# A helical minibinder against a Sphingomonadaceae response regulator

The binder covered a mostly helical surface of a response regulator from Sphingomonadaceae, where methionines, aliphatic side chains and aromatic rings lay among acidic residues. All structures and outcomes here were computed rather than measured, so they are best taken as plausible estimates.

Target sequence: MTNTRNILVVEDEPLIAMMLEDFIDMMGHRIGAAVGSVADALAEIQAQSFDLAILDLNLGKETSWPVADALQDRGIPFVLATGGNLQAPSERHAGARTLTKPYTYENVQASIDALAGV

Starting binder, 74 residues: SLSPAERAAIDLAESQAAVAKFIRRFRARVAGVTDGERLRGYEEMFRYILGTYQGSLREHRERRAREYERRARQ

A model of the two together, with the target as the first chain:
């Protein structure tokens, strides 16, 4: 029926992560991992395969750009969730797909669909 | 085959189950929190997120309901 994707979620606010997990589950996809830090995200990328990722840009004191680098190195498509304008630190991410927070079922679904179709 | 009304009722039941599951997970997450100020902060954040979640689920159901009716006319 649906084309089930194995999804990495990187979000440091546990309640927002719960909402995202529920949206993704309702869409018929699988949460491969939901983590709240750069270190944990990098460990999961090394430990298993993901079809795509939803990556919150700000994770408390750190940004998720190192995770974006690792995903791109592996050919894993991703969307960057941001609260405002994106200012990429390098040319490799100048065209990164973005999702404007707050998360909704619709904008998460649209992002997943776009990543799966590209 | 299911009617548009039957499909919409299933979607509503699934949304209600999802909200109930979300509430249970919140309760489990805060069950060990003893600091009243921290708990109040979690509850305020939960109220905001729950409202967004319920609104998104309702809008999604409404869009699907219109699609069910449209397809039934074919």
């Amino acid at each position: 029926m649906t084309n089930t994707r194995n999804i990495l979620v990187v979000e440091d606010e546990p309640l927002i992560a719960m909402m995202l997990e529920d949206f993704i589950d309702m869409m018929g996809h699988r949460i491969g991992a939901a983590v709240g830090s750069v270190a944990d995200a990098l460990a999961e990328i090394q430990a298993q395969s993901f079809d795509l990722a939803i990556l919150d840009l700000n994770l408390g004191k750190e940004t998720s750009w190192p995770v974006a680098d690792a995903l791109q190195d592996r050919g894993i498509p991703f969307v960057l969730a941001t609260g405002g304008n994106l200012q990429a630190p390098s040319e490799r991410h100048a065209g990164a797909r973005t999702l404007t927070k707050p998360y909704t079922y619709e904008n998460v679904q649209a992002s997943i669909d776009a990543l799966a179709g590209v | 085959s299911l009617s548009p009304a039957e499909r919409a009722a299933i979607d509503l039941a699934e949304s209600q189950a999802a909200v109930a599951k979300f509430i249970r997970r919140f309760r489990a997450r805060v069950a060990g929190v003893t600091d009243g100020e921290r708990l109040r902060g979690y509850e305020e954040m939960f109220r905001y997120i729950l409202g967004t979640y319920q609104g998104s689920l309702r809008e999604h159901r409404e869009r699907r309901a219109r699609e069910y009716e449209r397809r039934a006319r074919q």

Two binder helices faced this surface. The first presented Phe22, Arg25 and Phe26, while the second ran from Met45, beside target Leu15, to Arg63, beside target Glu106.

## Around target Leu15, Met18 and Met19

The predicted effect of F46N on binding was detrimental. Binder Phe46, on the second helix, had only grazed target Leu15, yet the asparagine variant could not be placed reliably. The ring may have supported the binder's own packing.

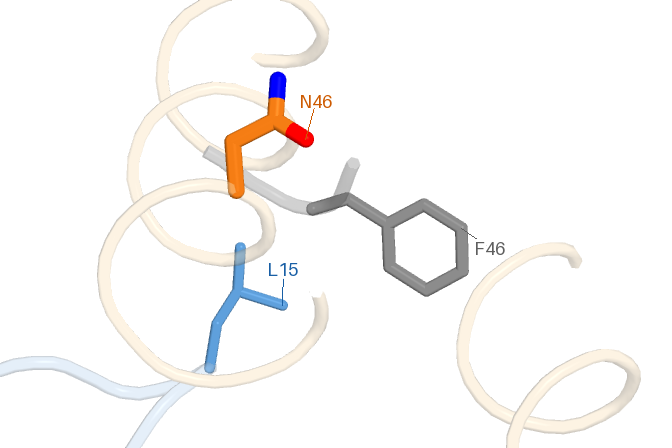
F46N laid onto the earlier design's pose near target Leu15, with the old side chain gray, the new one orange and the target blue. Only one of the repeated predictions is pictured each time, with dashes for its possible hydrogen bonds; a bond that most other predictions lack is treated as absent in the text.

F22Y weakened the modelled affinity. Binder Phe22 had rested against target Met18 and Met19, and no dependable pose emerged with tyrosine. A hydroxyl would probably be costly to bury against these nonpolar side chains.

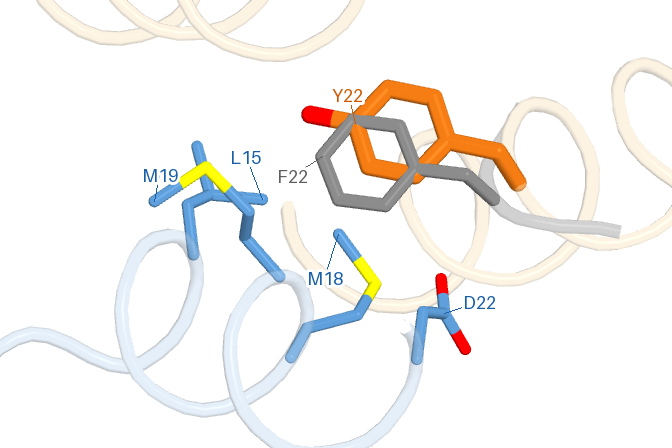
F22Y with target Leu15, Met18, Met19 and Asp22.

Computationally, the binder carrying F22K and Y48V bound less favorably than the start. Lysine put a charge where the ring had met the two methionines, and valine shortened a second-helix side chain that had brushed target Pro102. The docking was uncertain, and the two effects could not be separated.

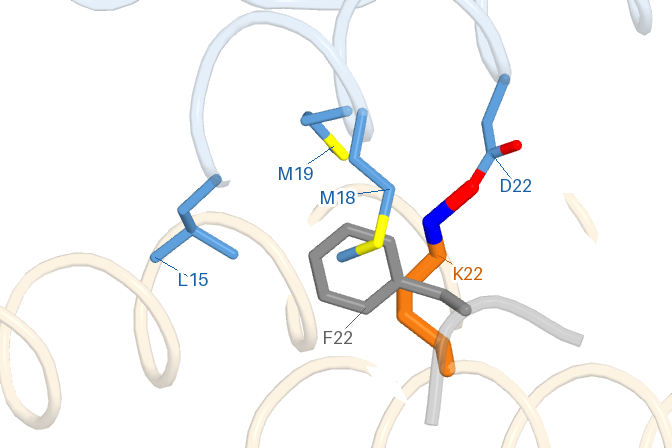
F22K with target Leu15, Met18, Met19 and Asp22.

With F22R, the binder was expected to bind worse. Arginine could in principle pair with the target's nearby acids, but no convincing complex formed. As with tyrosine and lysine, added polarity seemed a poor trade for phenylalanine's contact with target Met18 and Met19.

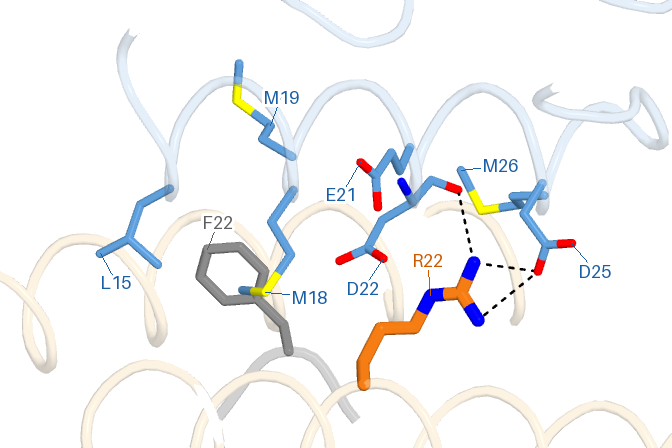
F22R with target residues including Met18, Met19, Glu21 and Asp22.

## Toward target Met26 and Tyr105

The computed effect of L57V was unfavorable. Binder Leu57, on the second helix, had leaned on target Met26. The shorter, beta-branched valine may have lacked the reach, although its placement was too doubtful to confirm that.

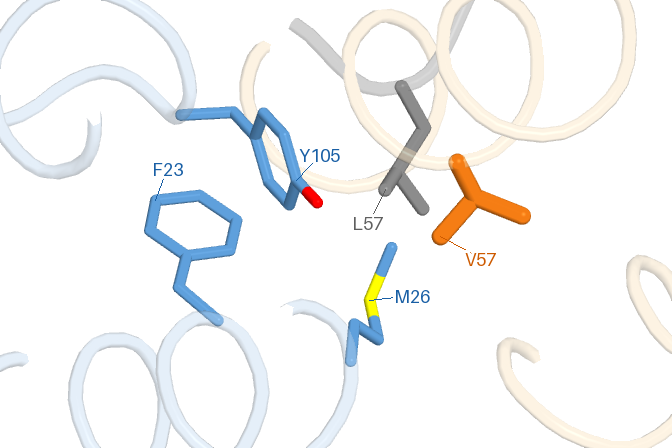
L57V with target Phe23, Met26 and Tyr105.

T52Y and H60V together lowered the predicted affinity. On the binder's second helix, Thr52 had skimmed target Tyr103 and His60 had lain against target Tyr105. The variant had no trustworthy pose, and either added bulk at 52 or the lost ring at 60 could have been responsible.

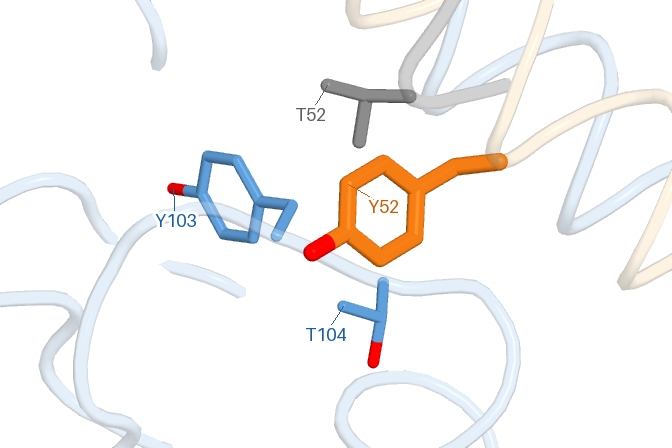
T52Y with target Tyr103 and Thr104.

In the calculation, the binder carrying F46L and L57F bound less well than the start. Both positions, previously beside target Leu15 and Met26 respectively, stayed hydrophobic, but the complex became poorly defined. This suggested that shape mattered at one or both.

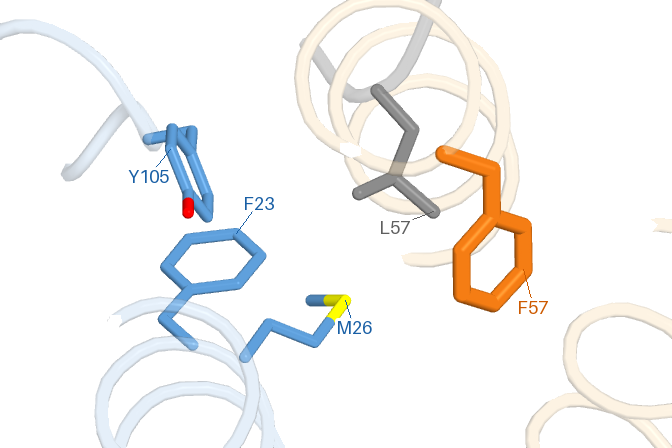
L57F with target Phe23, Met26 and Tyr105.

With L57M and H60N, weaker binding was predicted. A more flexible chain replaced the leucine against target Met26, and a small amide replaced the ring against target Tyr105. Without a credible pose, the contacts could not explain the loss.

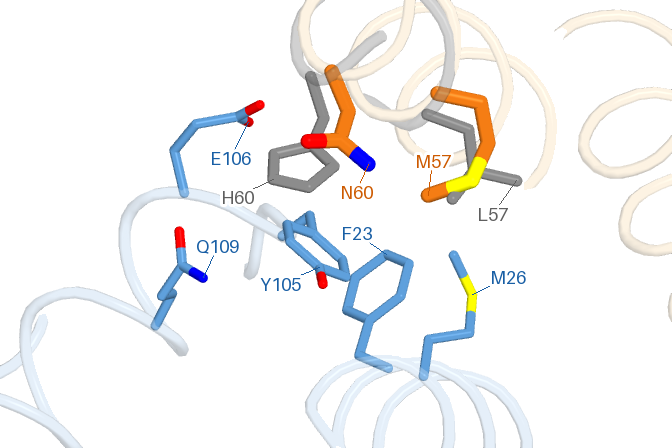
L57M and H60N with target Phe23, Met26, Tyr105, Glu106 and Gln109.

## The central methionines and their flanks

The modelled effect of F22Y with R63P was detrimental. Tyrosine had already fared poorly alone, while proline removed the binder's salt bridge to target Glu106 and probably disturbed the second helix. The binding geometry was unresolved, and the start remained the best design so far.

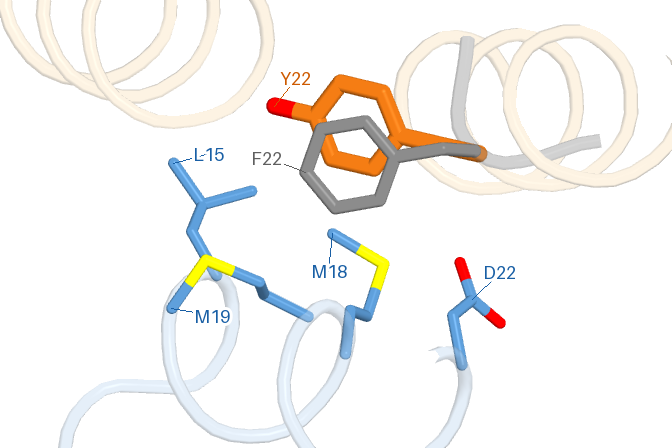
F22Y laid onto the earlier design's pose, with target Leu15, Met18, Met19 and Asp22.

I49V greatly improved the predicted affinity. On the second helix, binder Ile49 had contacted target Leu15, Ile16 and Met19, whereas valine kept Leu15 and Met19. Binder Thr52 now settled against target Met19 and binder Arg63 against target Glu106, while binder Ser56 lost its packing with target Tyr105. Removing one methyl group plausibly let the helix seat more comfortably. Val49 was carried forward.

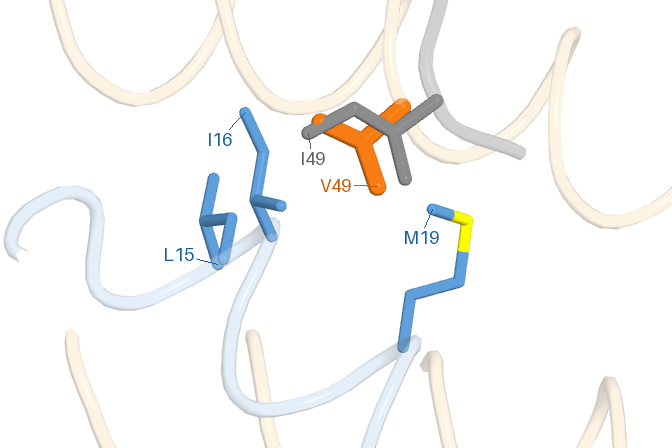
I49V with target Leu15, Ile16 and Met19.

## Along the target's Pro102 to Tyr105 segment

Computationally, the binder carrying K21Q and T52V bound more favorably than the Val49 design. Position 21, on the binder's first helix, made no persistent target contact with either residue. Val52 kept threonine's contact with target Met19 while exchanging a hydroxyl for a methyl, a reasonable match to methionine. Neither replacement was tested alone, and both were kept.

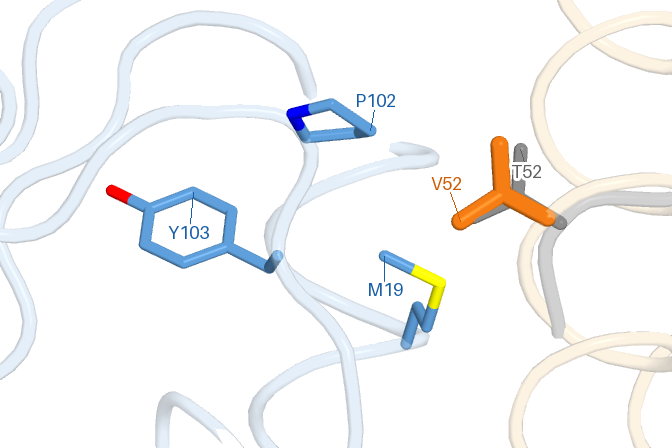
T52V with target Met19, Pro102 and Tyr103.

The predicted effect of F46M with S56T was strongly detrimental. In the best design so far, binder Phe46 lay against target Leu15, and binder Ser56 nestled against target Phe23 and Thr104 while hydrogen bonding to the Tyr105 backbone. Met46 made no lasting contact, and Thr56 merely grazed target Met26.

The whole pose moved. Binder Met45 and Val52 gained target Ile16 and Phe23 respectively, but binder Phe22 and Tyr53 lost target Met19, and binder Val49 lost target Leu15. Threonine's extra methyl may have crowded a tight site, though F46M could also have contributed.

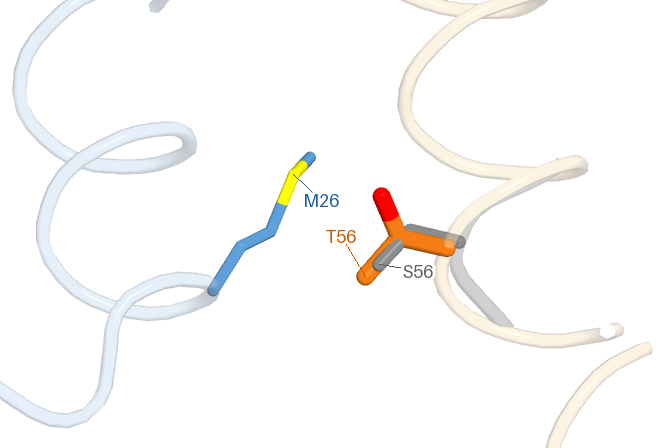
S56T with target Met26, the old binder laid onto the new pose.

V52L raised the computed affinity. Binder Val52 had touched target Met19, whereas leucine reached Pro102 in the target's loop. The longer aliphatic chain probably filled that space better, and leucine also favors helices. Leu52 was retained.

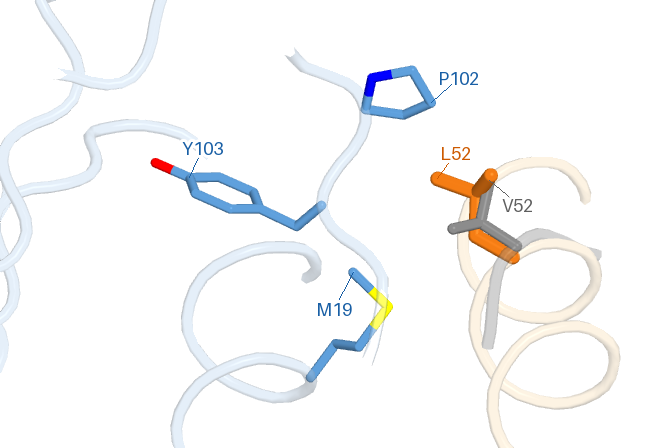
V52L with target Met19, Pro102 and Tyr103.

With S56I, the binder was expected to bind far worse than the Leu52 design. Isoleucine had no hydroxyl to offer the backbone of target Tyr105, and no reliable placement was found. Like the threonine variant, this suggested little room beside target Phe23 and Thr104.

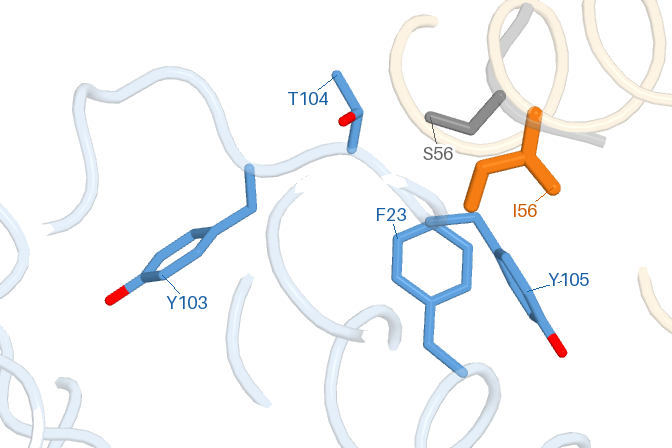
S56I laid onto the earlier design's pose, with target Phe23, Tyr103, Thr104 and Tyr105.

## The acidic rim

As modelled, the binder carrying R25M and R29I bound much less favorably than the best design so far. On the first helix, binder Arg25 had lain along target Met18 and formed a salt bridge with Asp22, while binder Arg29 touched target Pro14. The variant's pose was uncertain. Losing positive charge beside an acidic surface was a likely cause, but neither arginine could be singled out.

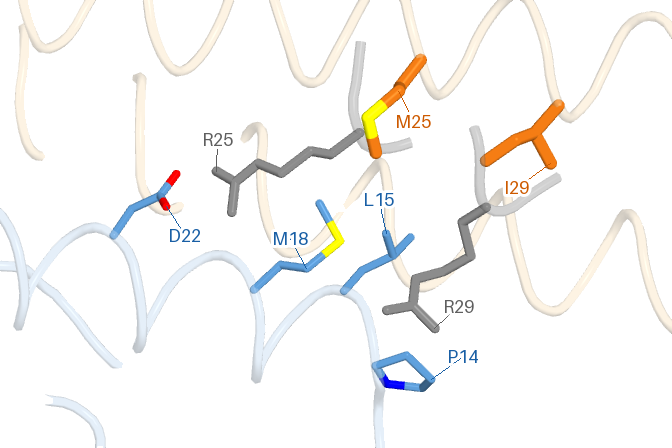
R25M and R29I laid onto the earlier design's pose, with target Pro14, Leu15, Met18 and Asp22.

With Y53M and R63L, better binding was predicted. Binder Met53 kept tyrosine's packing against target Met19, Asp22 and Phe23 without its hydrogen bond to Asp22, and binder Leu63 rested on target Glu106 in place of the salt bridge. Elsewhere, binder Ala18 reached target Met26, binder Arg25 paired with target Glu21, and binder Leu57 met target Tyr105. Binder Phe46 and Ser56 lost their packing with target Leu15 and Phe23 respectively. A better overall fit may have outweighed the lost polar bonds, and both replacements were kept.

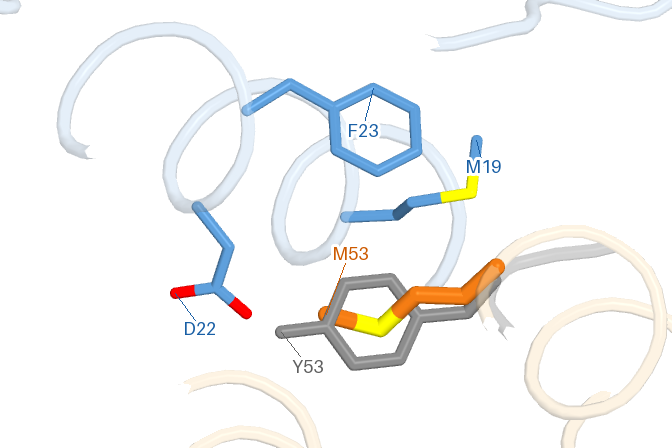
Y53M with target Met19, Asp22 and Phe23.

## The interface as a whole

The best design overall combined K21Q, I49V, T52L, Y53M and R63L. It was predicted to bind far better than the start, with a confidently modelled interface.

Final sequence: SLSPAERAAIDLAESQAAVAQFIRRFRARVAGVTDGERLRGYEEMFRYVLGLMQGSLREHRELRAREYERRARQ

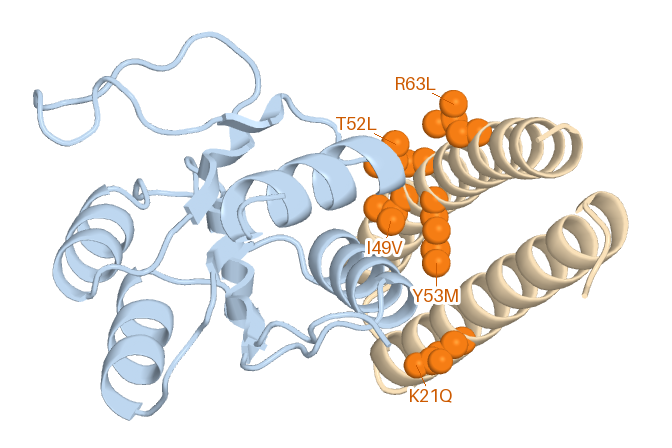
The final complex, with the target pale blue, the binder pale orange and side chains that differ from the start as orange spheres.

The predictions favored a closely fitted hydrophobic center. Binder Phe22, Phe26, Met45 and Val49 covered the target's Leu15, Met18 and Met19 patch, with valine preferred to isoleucine at 49. Binder Leu52 spanned target Met19 and Pro102 in the final complex, while binder Met53 and Leu57 extended the cover over target Phe23, Met26 and Tyr105.

Around that center, the favored design kept specific polar partners: a small serine at binder position 56 for the backbone of target Tyr105, Arg25 for target Glu21 and Asp22, and His60 for target Tyr105 and Glu106. The hydrogen bond from binder position 53 and the salt bridge from 63 appeared dispensable when replaced together.

On the binder, the predictions argued against polar or charged groups at 22, asparagine at 46, valine at 57, beta-branched side chains at 56, and removing Arg25 and Arg29 together.